Researcher: The target is a TfoX N-terminal domain-containing protein from Haemophilus sputorum. Its site spans several strands, neighbouring loops and a helix near the C-terminus.

Target sequence: MKSVNELKAPLSAIFTPLIGEFRIKTYFSYYGIFKDKIMLALYKDEQLYLRIAKTDLEEIKLLPNTLLLEDPNVGLATKSFYKIPSEFWESTNFAQWVKNIIHQIQSEQEAIL

Starting minibinder, 69 residues: HNEGLSPAEREARNRRNSKMYLRILRRLPEREREYFIFRMESLLLDDYSNEEALAILLPEAEEVERARQ

Here is the predicted structure of the unmutated complex.
Amino acid sequence: MKSVNELKAPLSAIFTPLIGEFRIKTYFSYYGIFKDKIMLALYKDEQLYLRIAKTDLEEIKLLPNTLLLEDPNVGLATKSFYKIPSEFWESTNFAQWVKNIIHQIQSEQEAIL
Amino acid sequence: HNEGLSPAEREARNRRNSKMYLRILRRLPEREREYFIFRMESLLLDDYSNEEALAILLPEAEEVERARQ
């Protein structure tokens, strides 16, 4: 299994153009991708799972090969994470999905304050 | 965090830790689950290991459960 340092280059190719600096932390058997205070994605075994904003759920559910993360070991904590096939990682759709979840969580955090 | 552990030992640890996390979450009302899910993620960002974060969260969850009984 690759270390966190070995994952930095491939994950930076995906995320740096979209969000700039980010951090990687272990999340049980996954690697969590954090922008500021937000865990926006999980990575395991070359599979990427993106936290999906409410406004994007209908679109994501209609796409082929996007699947809700179904792992009984993390299920209740990861209900909004969807596997995103690699053909989308450089797409404008993916960029918009990442932007939308960051905006949603920032809005939610502001409402709590 | 994985130093000195075989792949099988790491998997067993991860499974044990995730079972504990789900037990914590299942005992809580839905509103409190959202808080604890984000709290877990925040602790990991503050460089706590999964085990350390769970050790912090377990007594907090027990307090919430006790206060609601």

How do they meet?

Modeller: All structures and binding outcomes here are computed predictions, not measurements. Binder helix 1 lies against the target's loops at F28 and N73 to A77. Helix 2 reaches the target's strands around Y27, F34 and M39, and binder N50, in helix 3, hydrogen-bonds to the backbone of target T26 and F28.

Researcher: What happens with binder mutations L45->E in helix 2 and L54->F in helix 3?

Modeller: The modelled interface deteriorates sharply, and the mutant cannot be placed reliably. Binder L45 rests against target R23, F34 and K37, while L54 only grazes target F28. Glutamate may suit the basic neighbours yet cover the aromatic ring poorly, though the two mutations cannot be judged separately.

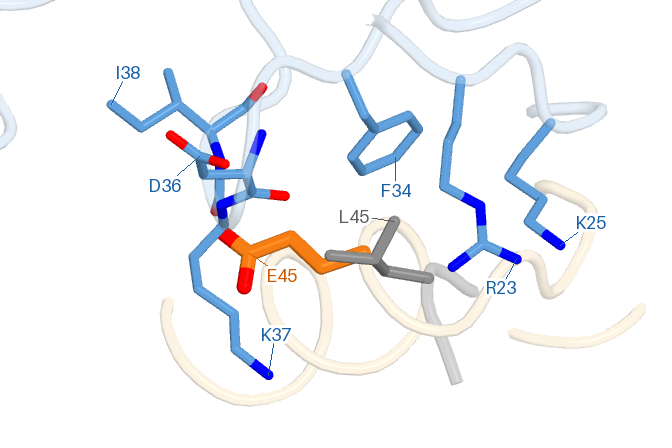
L45->E near target R23, F34 and K37, with the old side chain gray, the new one orange and target residues blue. Dashes in these pictures mark polar contacts in a single prediction; the discussion ignores those that don't recur across predictions.

Researcher: And Y21->F, in helix 1?

Modeller: It is predicted to impair binding severely. Binder Y21 touches target F28 and A77, but phenylalanine keeps only F28. Binder N14 and N17 also lose their hold on the F28 loop, despite new contacts elsewhere. Only a hydroxyl is removed, so that group may help seat helix 1, although no hydrogen bond from it to the target is evident.

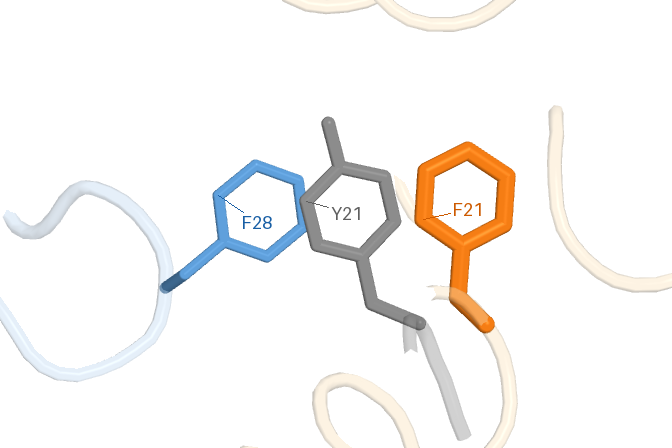
Y21->F beside target F28.

Researcher: What about N14->Y, earlier in that helix?

Modeller: Predicted binding is essentially unchanged, so the starting design remains the running best. Tyrosine meets target F28 and S29 as asparagine does, while binder S18 loses touch with F28 and binder N50 loses a hydrogen bond to target T26. The larger ring seems to add little.

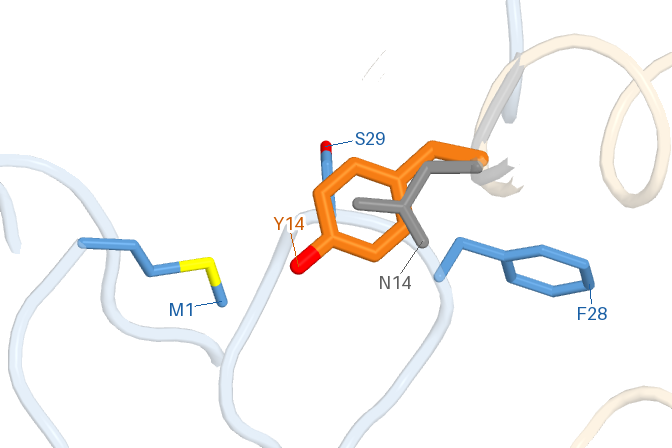
N14->Y with target M1, F28 and S29.

Researcher: How does L44->F in helix 2 fare?

Modeller: The modelled interface holds level, and the mutation is not kept. Leucine touches target Y27, and phenylalanine reaches F28 as well, but binder N50 loses its hydrogen bonding to target T26. Gains and losses may cancel.

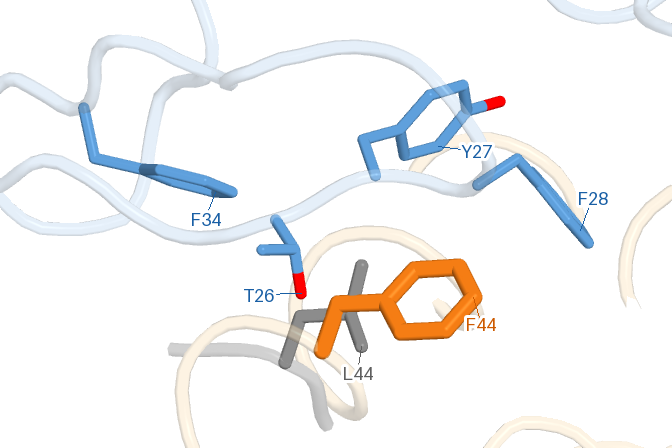
L44->F among target T26, Y27, F28 and F34.

Researcher: What does Y21->L do?

Modeller: It is predicted to diminish binding. Like phenylalanine, leucine keeps target F28 and loses A77. The binder shifts, and its N14 and N17 again leave the F28 loop. Both substitutions suggest that hydrophobicity alone cannot replace tyrosine's reach across the two loops.

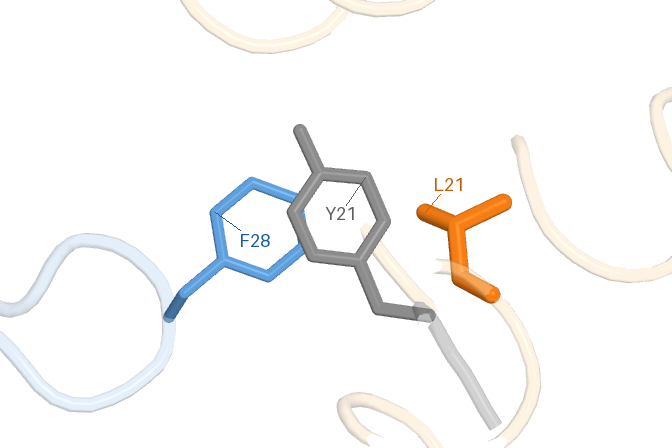
Y21->L next to target F28.

Researcher: Suppose Y21->I and R26->I in helix 1 come with L44->Y.

Modeller: The modelled interface deteriorates greatly, leaving no dependable arrangement. In the running best, these positions touch target F28 and A77, L76, and Y27, respectively. Losing binder Y21 is a plausible cause given the single mutants, but the other mutations may contribute.

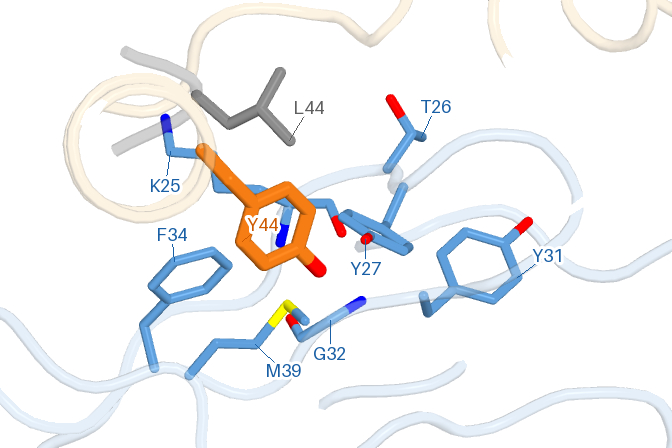
L44->Y near target Y27, F34 and M39.

Researcher: And Y35->R, in helix 2?

Modeller: This is predicted to improve binding, and the mutant becomes the running best. Neither side chain has a steady target contact, so direct contacts do not explain the gain. Nearby, binder F38 now meets target I105, while binder E34 comes close to the like-charged target E108. Helix 2 may be settling differently against the target's helix.

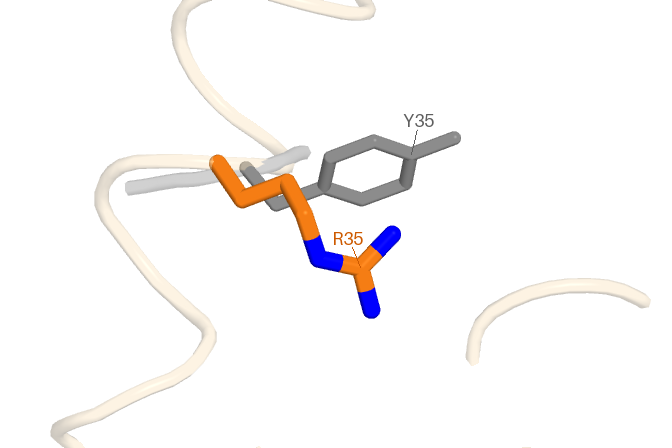
Y35->R, with no target residue close enough to be drawn.

Researcher: With R35 carried forward, what comes of M40->H in the same helix?

Modeller: The modelled interface deteriorates. Methionine lies against target F28, and histidine touches both Y27 and F28. Despite that added neighbour, a rigid, polar ring probably suits this aromatic patch less than a flexible, nonpolar chain.

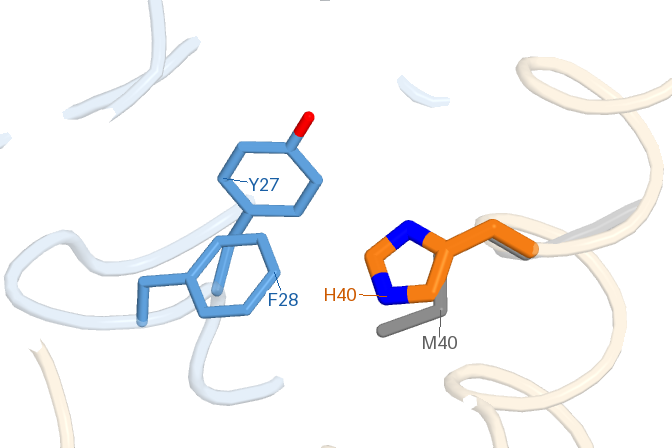
M40->H beside target Y27 and F28.

Researcher: How about S18->V and L22->Y in helix 1, plus L44->A?

Modeller: Together they are predicted to diminish binding greatly. Valine still touches target F28 and N73 but lacks serine's hydrogen bond to the N73 backbone. Binder position 22 trades target N73 and V74 for G75 and L76, and the short alanine only brushes target Y27. Binder Y21 also loses target A77. Several supports change at once, so none takes the blame alone.

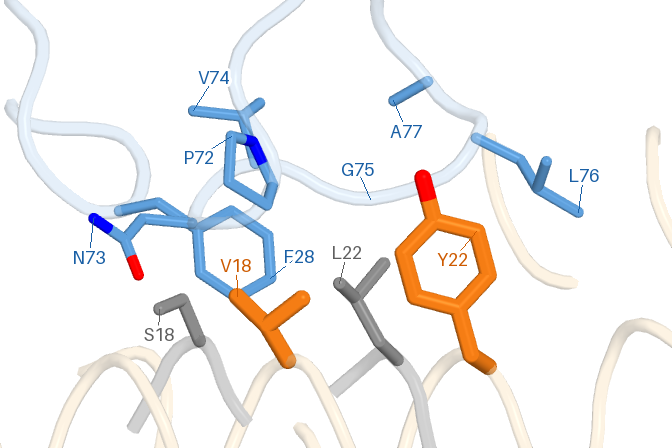
L22->Y and S18->V with target F28 and the P72 to A77 stretch.

Researcher: What of L44->M and L45->M, with D47->Q in the following loop?

Modeller: The combination is predicted to impair binding. Binder M44 retains target Y27, and M45 retains target R23 and F34 while exchanging K37 for K25. Glutamine gives up aspartate's salt bridge to target K25, and binder N50 loses its bond to the target's T26 backbone. Removing a negative charge beside basic residues is a reasonable suspect, though it is not isolated.

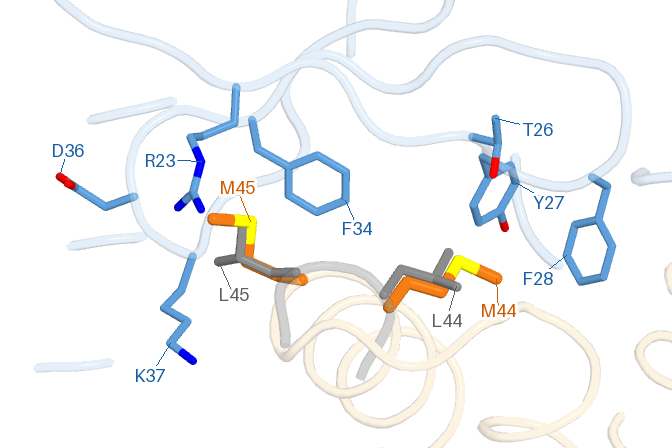
L45->M and L44->M near target R23, Y27, F34 and K37.

Researcher: And L22->I and L25->V in helix 1, with E34->K in helix 2?

Modeller: The modelled interface deteriorates severely, with no trustworthy placement. Binder L22 and L25 otherwise cover target N73, V74, L76 and A77. Beta-branched replacements favor helices less and may fit that loop poorly. Lysine could in principle complement target E108, but any such benefit is hidden here.

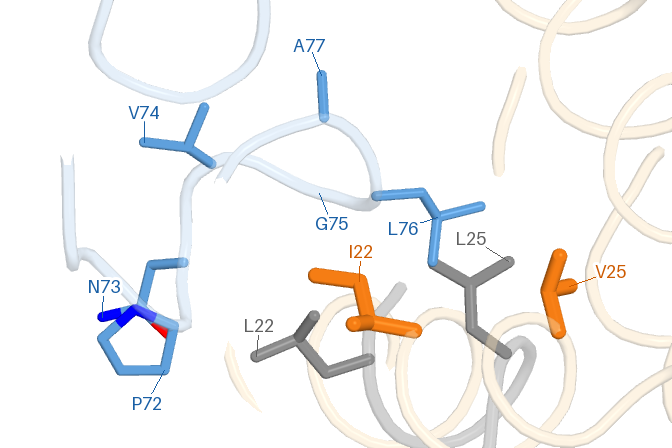
L22->I and L25->V along target P72 to A77.

Researcher: What follows from L22->Q with E41->R in helix 2?

Modeller: The pair is predicted to impair binding heavily, and the mutant's position is uncertain. In the running best, binder E41 touches target M39 and forms a salt bridge with R51. Arginine would put positive charge against positive charge there. That is a likely penalty, although glutamine also replaces the leucine beside target N73 and V74.

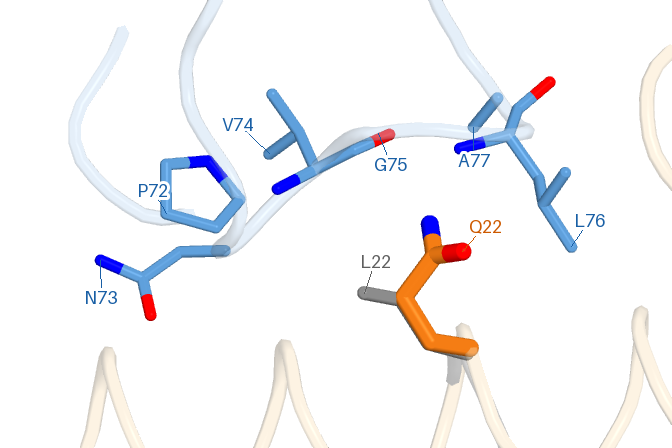
L22->Q beside target P72 to A77.

Researcher: How do S18->A, L22->E and the helix 2 mutation R33->Q fare?

Modeller: The modelled interface improves, and all three join the running best. Alanine keeps target F28 and N73 without serine's hydrogen bond. Where leucine touches target N73 and V74, glutamate lies against G75 and L76 and hydrogen-bonds to their backbone. A carboxylate can accept bonds from a loop's exposed amides, which may explain the gain, though the mutations share the credit. Binder Q33 just skims target L76, whereas R33 has no steady contact. Binder E11 also gains a hydrogen bond to target S29, and binder K19 reaches target N73.

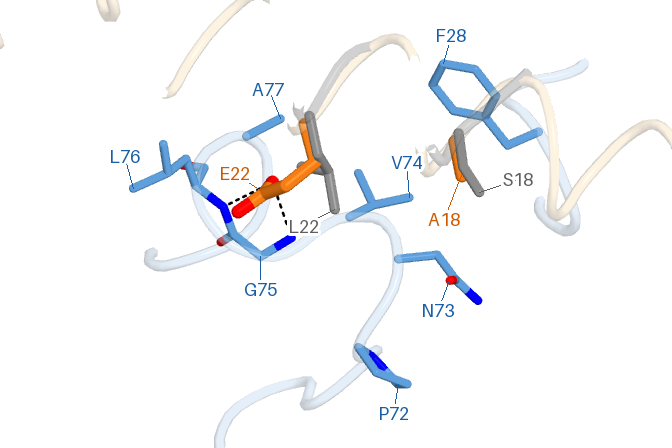
L22->E and S18->A with target F28, N73, G75 and L76.

Researcher: What about K19->R in helix 1 with E34->L?

Modeller: They are predicted to boost binding, and both are kept. Arginine preserves lysine's contact with target N73 and adds a hydrogen bond. Leucine removes the negative charge near target E108 and nestles against E108 and I112. Binder R35 now reaches target I112, and binder F38 adds target E108 and Q109. The new bond, the relieved repulsion and the wider packing could all contribute.

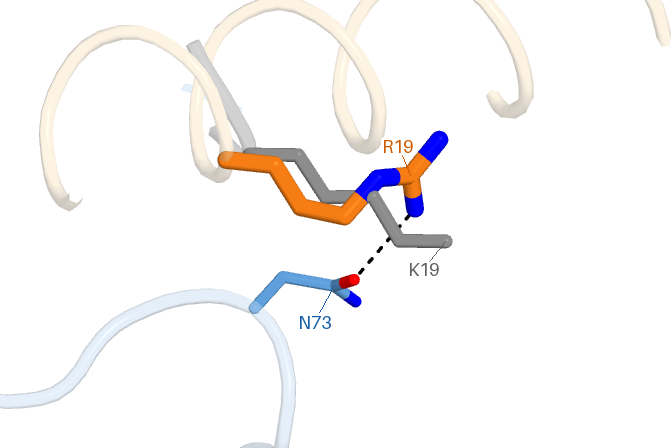
K19->R beside target N73.

Researcher: And N14->G?

Modeller: Predicted binding stays about the same, and the running best keeps asparagine. Glycine scarcely reaches target F28 and S29 and loses asparagine's hydrogen bond to the F28 backbone. Binder E11's bond to target S29 goes too. Together with the tyrosine mutant, this suggests a tolerant position.

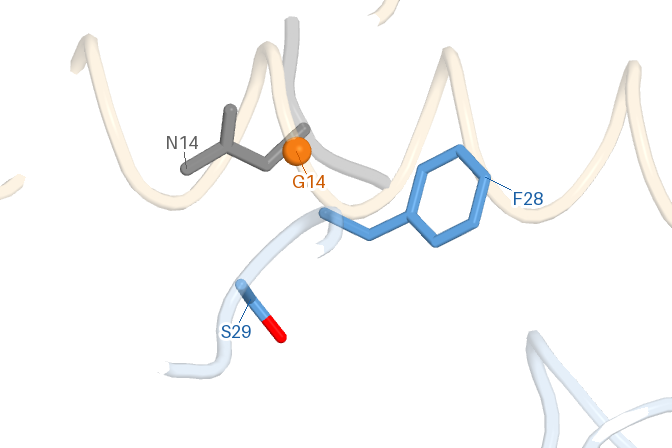
N14->G near target F28 and S29.

Researcher: What happens with E22->L, plus L34->I and S42->A in helix 2?

Modeller: The modelled interface deteriorates steeply, and no reliable complex emerges. Leucine cannot make glutamate's side-chain bonds to the backbone of target G75 and L76, and isoleucine may fit differently against target E108 and I112. Binder S42 has no steady contact to lose. Earlier designs accommodate L22, so those missing bonds may not be the whole explanation.

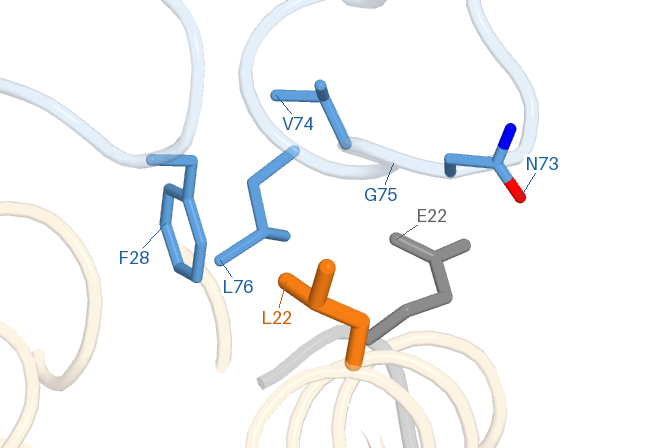
E22->L with target F28 and N73 to L76.

Researcher: Which design comes out best overall?

Modeller: The one carrying S18->A, K19->R, L22->E, R33->Q, E34->L and Y35->R. Its interface is modelled with confidence and improves greatly on the start.

Its sequence: HNEGLSPAEREARNRRNARMYERILRRLPEREQLRFIFRMESLLLDDYSNEEALAILLPEAEEVERARQ

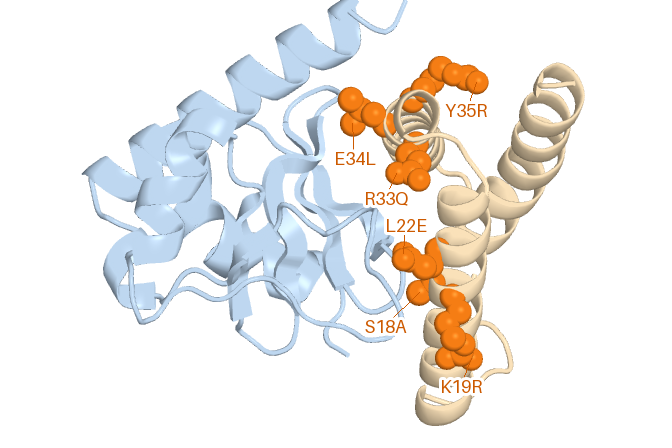
The whole final complex, with the target pale blue, the binder pale orange and side chains that differ from the start as orange spheres.

Researcher: So what does this target want from a binder?

Modeller: The predictions favor a first helix that engages both loops. The clearest evidence is for tyrosine at binder position 21, spanning target F28 and A77. From combined mutations, they also favor a small residue at 18, glutamate at 22 for the backbone of target G75 and L76, and arginine at 19 for target N73, with binder L25 retained.

Along helix 2, they favor nonpolar side chains: binder M40, L44 and L45 over the target's aromatic residues, and binder L34 and F38 against its C-terminal end. Binder R35 helps for reasons that remain unclear. Acidic binder E41 and D47 complement target R51 and K25.

Binder position 14 appears permissive, and 44 accepts phenylalanine. The predictions argue against replacing binder Y21 or putting histidine at 40. More tentatively, since those mutations come in groups, they disfavor charge at 45, loss of the acids at 41 and 47, and beta-branched residues facing the target's loops.